Client: The target is a helix-turn-helix DNA binding domain protein: MTIIDRMIANRQKRAATTAELDAELASLVYEAMTVHGITWHDIGRALKLSKQRVYQLRAAGDPNRQ

The starting antibody Fv, numbered sequentially along each of its heavy (HC) and light (LC) chains, is: VH: QVQLQQSGPRLVRPSQTLSLTCAISGDSITSAGMAWSWIRQSPSRGLEWLGRTLFASQWINDYAVSVKSRITVNPDTSRNQFTLQLNSVTPEDTALYYCARAENELLVFDIWGQGTLVTVSS VL: QSALTQPASVSGSPGQSITISCTGTSQNIGDDNSVSWYQQHPDKAPKVLLYEVSERASGVSSRFSGSKSGNTASLTISGLQAEDQADYHCSSYLDNGRFVFGGGTKLTVL

Structure prediction before any mutation:
């Protein structure tokens, strides 16, 4: 394995870890709104996200999404 | 068409419990994104949010700090209605009481009951 | 004592514009709080005019507009009409499903 191959693997691991954290956040937003009755506004204030972005995360976190 | 119909006594004696009922038609008390609320209005304080109940995966209640020790809002899914109980009332609780639906995407009260003027006096 | 401060009354003549202020704190107005406005005619329940500071509710005339600067939200009514004579209430969303209201403003159309 070349040193360049090791650099590429490092970048791929970062991308995979980021994707996992993004999926976790989406699931947390979905749970907050559907189980705990938390509003998009409470989430947006805490995470500094727009209304639109909060609803995008909720949709991505829906276990029944298509 | 969603409507809220209020009922309950209009005269309550001091130290007793004020109880009001709000019947929902055209919507379900368990509808996602909706909260079922009580708001009162008096000349001295204007509109005052008192509390709400909502269904997510369970019933969740929140109350205004000013009345938190005395208030209960109870849902009743079988009758599609919710109630206000305000304990230990005084003449300061005299007000026009409204039930209202909070629409949680827009964060507004979009449907209101007709109002019930409750007088607390001896 | 209301959480939000509104003038007790405002007046204007038909065709004029008027503005109703709603002043709070950084916690209840200034910190990205969602502000709503309600119109209430005598003996009627309030009816939503604006939400999220400046968005008009369905069926509400473009004569009604809203803005916010610092800790003050404003409702502007342009082209005043006799039917605009009513009480006007501001409201702000705090958190956890909780709301506060202003004391209300009586608009008289002269």
């Amino acid at each position: 394995m070349t040193i360049i191959d090791r650099m590429i693997a490092n970048r791929q691991k970062r991308a995979a870890t980021t994707a996992e954290l993004d999926a976790e956040l989406a699931s947390l937003v979905y749970e907050a709104m559907t189980v705990h009755g938390i509003t998009w506004h409470d989430i947006g204030r805490a995470l500094k996200l727009s209304k639109q972005r909060v609803y995008q995360l909720r949709a991505a976190g829906d276990p029944n999404r298509q | 068409q969603v409507q809220l119909q209020q009922s309950g006594p209009r005269l309550v004696r001091p130290s007793q419990t004020l109880s009001l009922t709000c019947a929902i038609s055209g919507d379900s008390i368990t509808s996602a994104g909706m909260a079922w609320s009580w708001i009162r209005q008096s000349p001295s304080r204007g509109l005052e949010w008192l509390g709400r109940t909502l269904f997510a995966s369970q019933w969740i209640n929140d109350y205004a700090v000013s009345v938190k020790s005395r208030i209960t809002v109870n849902p009743d899914t079988s009758r599609n209605q919710f109630t206000l109980q305000l304990n230990s009332v005084t003449p300061e609780d005299t007000a026009l009481y409204y039930c209202a639906r909070a629409e949680n995407e827009l964060l507004v009260f979009d449907i209101w009951g007709q109002g019930t003027l409750v007088t607390v006096s001896s | 004592q209301s959480a939000l401060t509104q003038p007790a009354s405002v007046s204007g003549s038909p065709g004029q514009s008027i503005t109703i202020s709603c002043t709070g704190t950084s916690q209840n107005i200034g910190d990205d709080n969602s502000v709503s406005w309600y119109q209430q005619h005598p003996d009627k329940a309030p009816k939503v005019l604006l939400y999220e500071v400046s968005e008009r509710a369905s069926g509400v005339s473009s004569r009604f507009s809203g803005s916010k600067s610092g800790n003050t939200a404003s409702l502007t009514i342009s082209g005043l009409q006799a039917e605009d004579q009513a009480d006007y209430h501001c409201s702000s969303y705090l958190d956890n499903g909780r709301f506060v209201f202003g004391g209300g403003t009586k608009l008289t159309v002269l």

Consultant: Every structure and binding effect here is predicted; none is measured.

Client: Does LC D32S make this a better binder?

Consultant: Yes, it is predicted to. In CDR-L1, aspartate hydrogen-bonds to target H41 through backbone, while serine only grazes H41 and R45. LC Q27, however, gains a backbone hydrogen bond to target R45, so the smaller, neutral residue may let the loop settle better. This design becomes the incumbent.

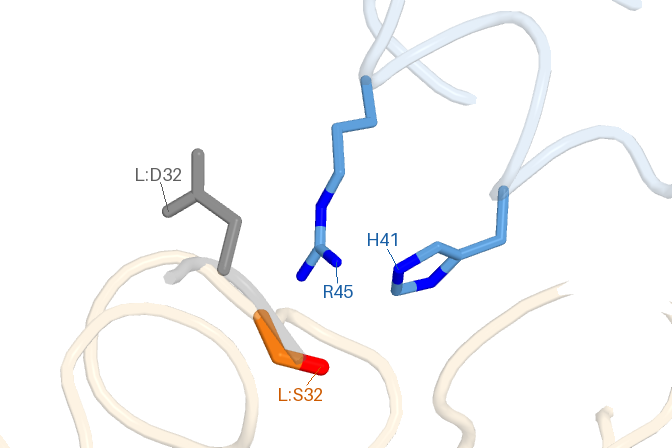
LC D32S near target H41 and R45, with the old side chain gray, the new one orange and target residues blue. In every panel, a dashed line is a polar contact in that particular model; only those that persist from model to model count as bonds in the text.

Client: If we introduce LC Y93K, should we expect improvement?

Consultant: No, expect a steep decline. This CDR-L3 tyrosine hydrogen-bonds to target T39 and D42 and rests against both and H41. With lysine, the binder cannot be placed reliably. A flexible, charged chain is probably a poor substitute for the ring and its hydroxyl.

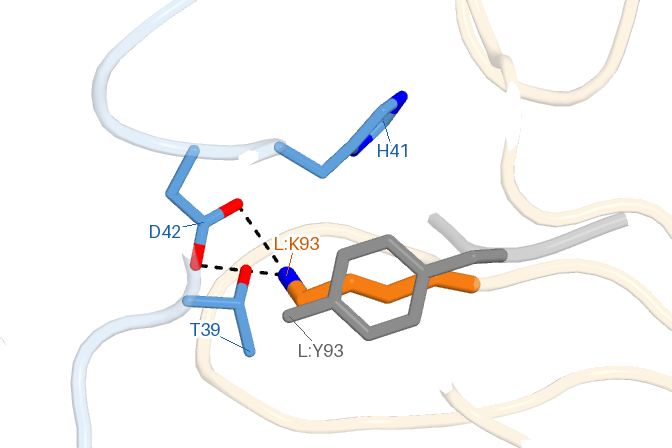
LC Y93K with target T39, H41 and D42.

Client: Evaluate HC Q58Y: better binder, worse, or equivalent?

Consultant: Better, as modelled. Glutamine at this CDR-H2 position has no lasting contact, whereas tyrosine hydrogen-bonds to target H36. Neighbouring HC S57 also gains a backbone-to-backbone hydrogen bond with target V35. The rigid ring plausibly holds its hydroxyl within reach of the histidine. The edit joins the incumbent.

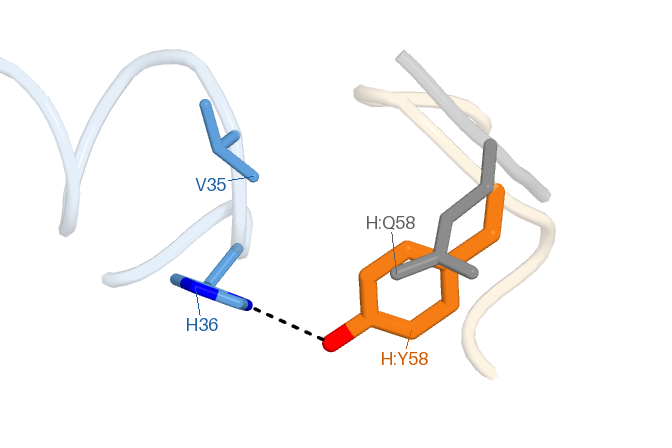
HC Q58Y with target V35 and H36.

Client: Is the interaction likely to be reinforced by HC S57A?

Consultant: No, it is predicted to stay about as is. Alanine loses serine's side-chain hydrogen bond to the backbone of target V35 but keeps the backbone pairing and packing, and HC A56 gains contact with V35. The hydroxyl seems dispensable, or its loss is offset. The incumbent keeps serine.

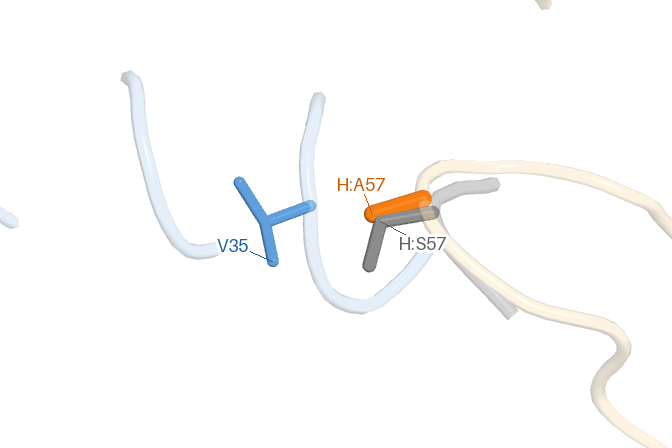
HC S57A beside target V35.

Client: Tell me if LC Y93Q compromises binding.

Consultant: Yes, predicted binding is badly compromised. Glutamine still hydrogen-bonds to target T39 and D42, and LC S32 gains a bond to target H41, but tyrosine's packing against those residues is gone. That suggests hydrogen bonds alone cannot replace the broad aromatic surface.

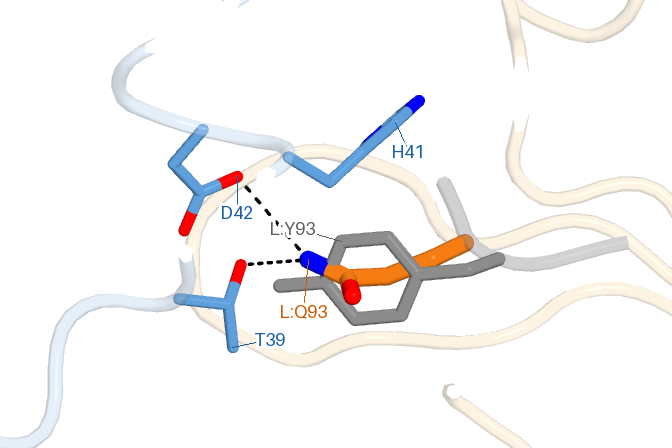
LC Y93Q with target T39, H41 and D42.

Client: How would LC S32E change engagement with the target?

Consultant: It weakens modelled engagement. Where serine makes only glancing contact, glutamate forms a backbone hydrogen bond to target H41 and a salt bridge with R45, so the contacts don't explain the decline. Both acidic residues tried here trail serine, which stays.

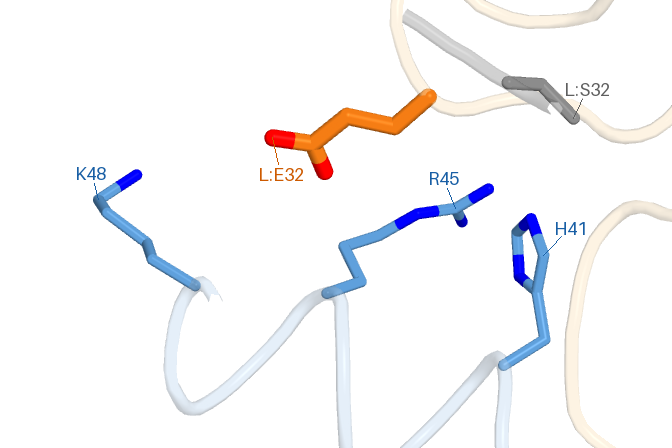
LC S32E with target H41, R45 and K48.

Client: Does HC S57Y make a better binder?

Consultant: No, a worse one by prediction. Tyrosine lies against target T34 and V35 but gives up serine's hydrogen bonds to V35, including the backbone pairing that alanine preserves. Its bulk may hold the backbones apart.

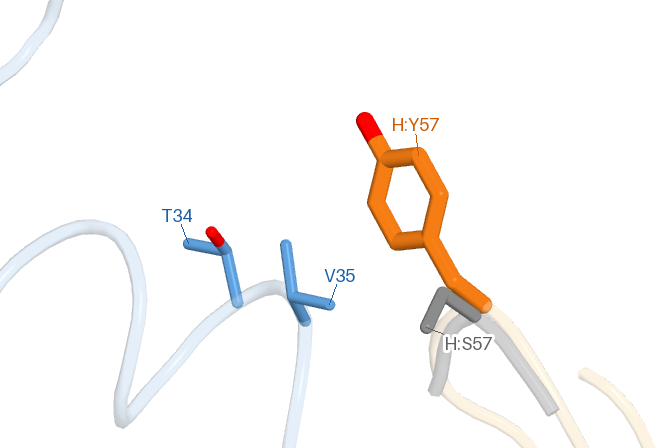
HC S57Y with target T34 and V35.

Client: Should we expect improvement from LC Y93T?

Consultant: No, expect a large decline. No dependable binding arrangement emerges. Threonine has a hydroxyl, but is presumably too short to reproduce tyrosine's bonding and packing across target T39, H41 and D42.

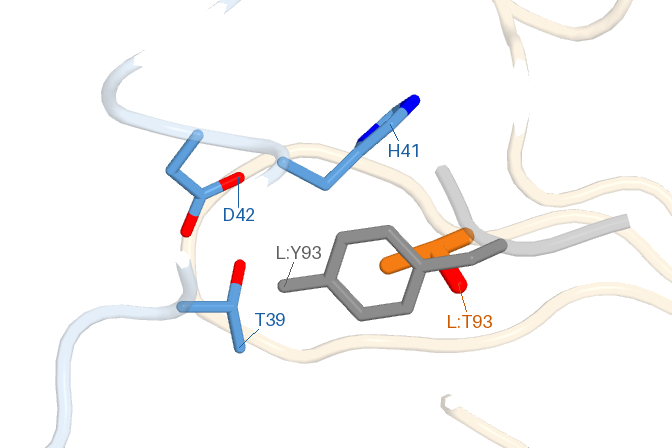
LC Y93T with target T39, H41 and D42.

Client: Is LC S34G better, worse, or equivalent?

Consultant: Equivalent, as computed. This CDR-L1 serine skims target W40 and H41, and glycine skims only H41. LC N33 gains packing with W40 and a backbone hydrogen bond to H41, and HC A56 meets target V35, without evident net benefit. The incumbent stands.

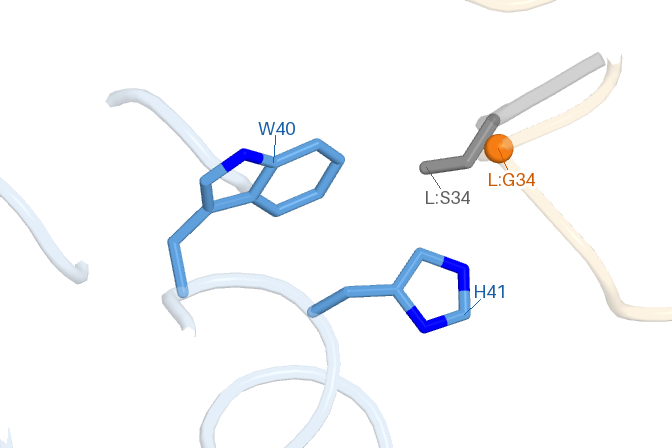
LC S34G near target W40 and H41.

Client: Are LC Q27S and LC S34T together likely to reinforce the interaction?

Consultant: No, the prediction leaves it much as is. Serine at LC 27 keeps the backbone hydrogen bond to target R45, which apparently doesn't require glutamine. Threonine at LC 34 turns faint contact with target W40 and H41 into packing, yet the pair brings no clear gain and is not kept.

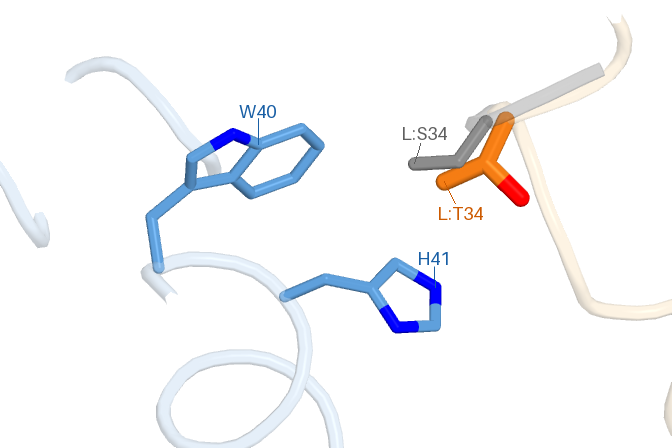
LC S34T with target W40 and H41.

Client: Tell me whether LC L94Y compromises binding.

Consultant: Yes, binding is predicted to suffer. Leucine and tyrosine both make a backbone hydrogen bond to target R45, so the contacts offer no explanation. The larger ring might fit poorly within CDR-L3.

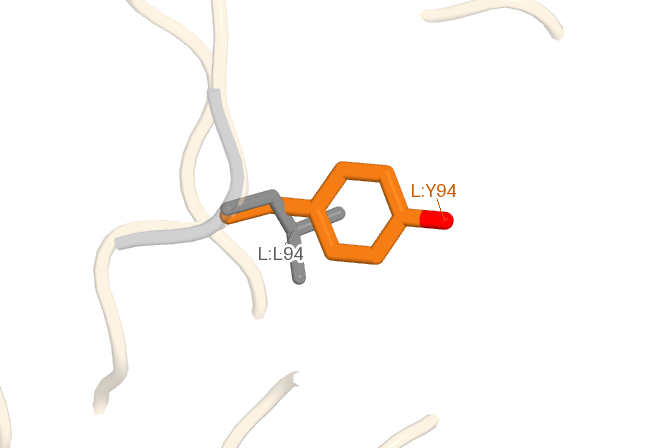
Close-up of LC L94Y.

Client: How would LC Y93E change engagement?

Consultant: It greatly weakens predicted engagement, leaving the binder's placement uncertain. Glutamate removes the ring that covers target T39, H41 and D42, and its charge could repel D42. Since neutral and positive replacements also fare very poorly, losing the ring is the likelier shared cause.

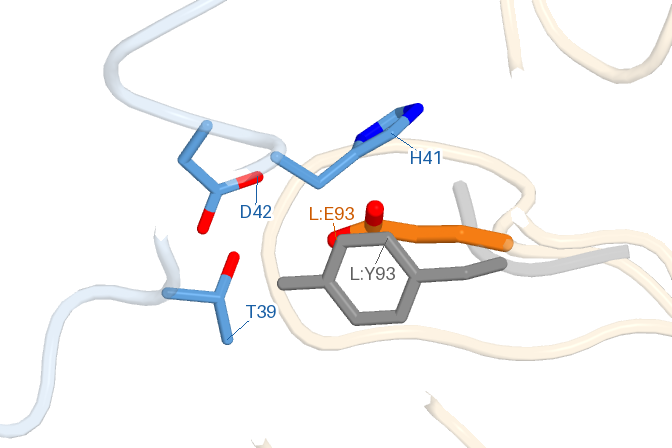
LC Y93E overlaid on the incumbent's pose, with target T39, H41 and D42.

Client: Do HC N104Q and LC L94I together make a better binder?

Consultant: Yes, they are predicted to. In CDR-H3, asparagine brushes target W40, and the longer glutamine also brushes G37 and T39. Isoleucine at LC 94 trades the backbone hydrogen bond to target R45 for light contact with H41, D42 and R45, while HC A56 gains packing against target V35. A subtle change in fit may be responsible, but neither edit can be credited alone. Both enter the incumbent.

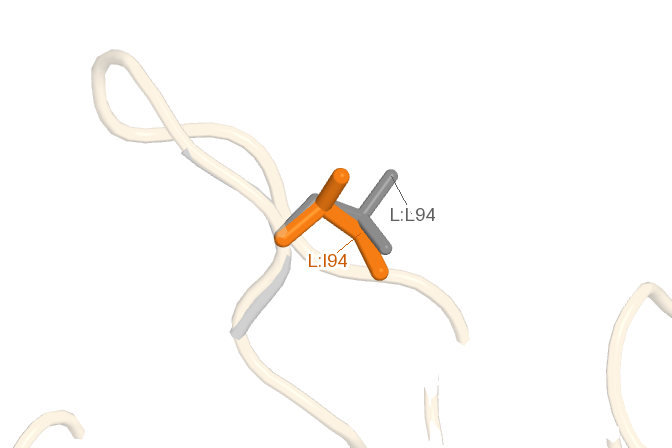
Close-up of LC L94I.

Client: If we introduce LC E55K, should the binder improve?

Consultant: No, expect no meaningful change. Neither residue at this CDR-L2 position holds a contact with the target, which probably explains why reversing the charge matters so little. Glutamate stays.

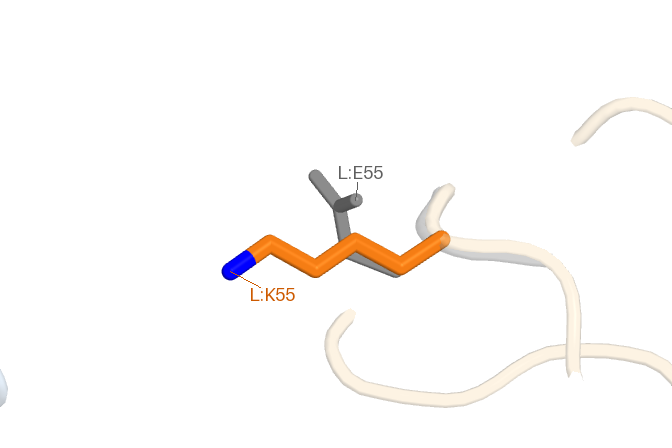
Close-up of LC E55K.

Client: Evaluate HC A56N with HC E105L: better, worse, or equivalent?

Consultant: Far worse by prediction, with no trustworthy placement on the target. In the incumbent, HC A56 sits against target V35, while HC E105 in CDR-H3 makes backbone hydrogen bonds to target W40 and K51 and leans on Y55. Asparagine may crowd the valine, or leucine may disrupt those polar contacts; the pair doesn't reveal which matters.

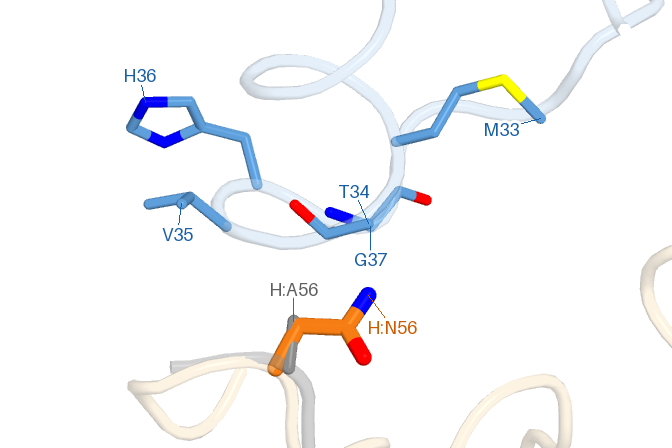
HC A56N overlaid on the incumbent's pose, with target M33 through G37.

Client: Is HC E103D likely to reinforce the interaction?

Consultant: No, it is expected to remain as is. Neither acid at this CDR-H3 position engages the target consistently, so shortening the side chain seems immaterial. The incumbent is unchanged.

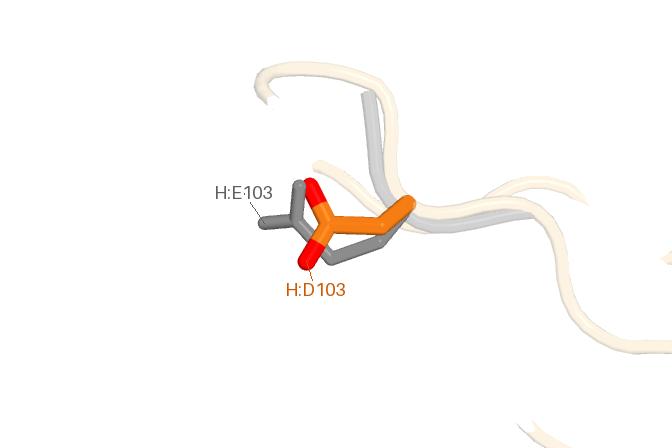
Close-up of HC E103D.

Client: Which design is best overall?

Consultant: The incumbent carrying HC Q58Y, HC N104Q, LC D32S and LC L94I: VH: QVQLQQSGPRLVRPSQTLSLTCAISGDSITSAGMAWSWIRQSPSRGLEWLGRTLFASYWINDYAVSVKSRITVNPDTSRNQFTLQLNSVTPEDTALYYCARAEQELLVFDIWGQGTLVTVSS VL: QSALTQPASVSGSPGQSITISCTGTSQNIGDSNSVSWYQQHPDKAPKVLLYEVSERASGVSSRFSGSKSGNTASLTISGLQAEDQADYHCSSYIDNGRFVFGGGTKLTVL

It is predicted to be far better than the start, with moderate confidence in its interface.

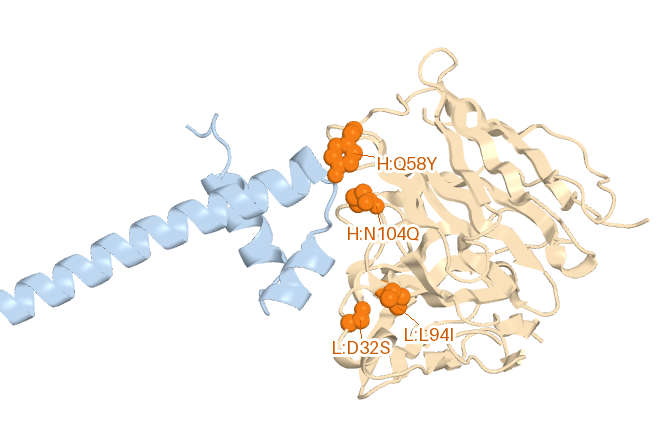
The final complex, with the target pale blue, the binder pale orange and side chains that differ from the start as orange spheres.

Client: What does this target want from a binder?

Consultant: Above all, the predictions favor tyrosine at LC 93, combining packing and hydrogen bonds on the target's T39, H41 and D42 patch. In CDR-H2, they favor tyrosine at HC 58 to reach target H36, and a small residue at HC 57 that allows backbone pairing with target V35. They also prefer serine at LC 32, and HC Q104 with LC I94 as a pair.

HC A56 and HC E105 are best retained, though they are only changed together. The modelled interface also relies on positions never varied: hydrophobic HC I60 against target H36, hydrophobic HC L107 against target T39, W40 and H41, acidic LC E52 in a salt bridge with target K51, and LC N96 in a backbone hydrogen bond with target D42.

The predictions argue against losing the ring at LC 93, putting bulky tyrosine at HC 57 or LC 94, and placing an acid at LC 32, even one that adds a salt bridge.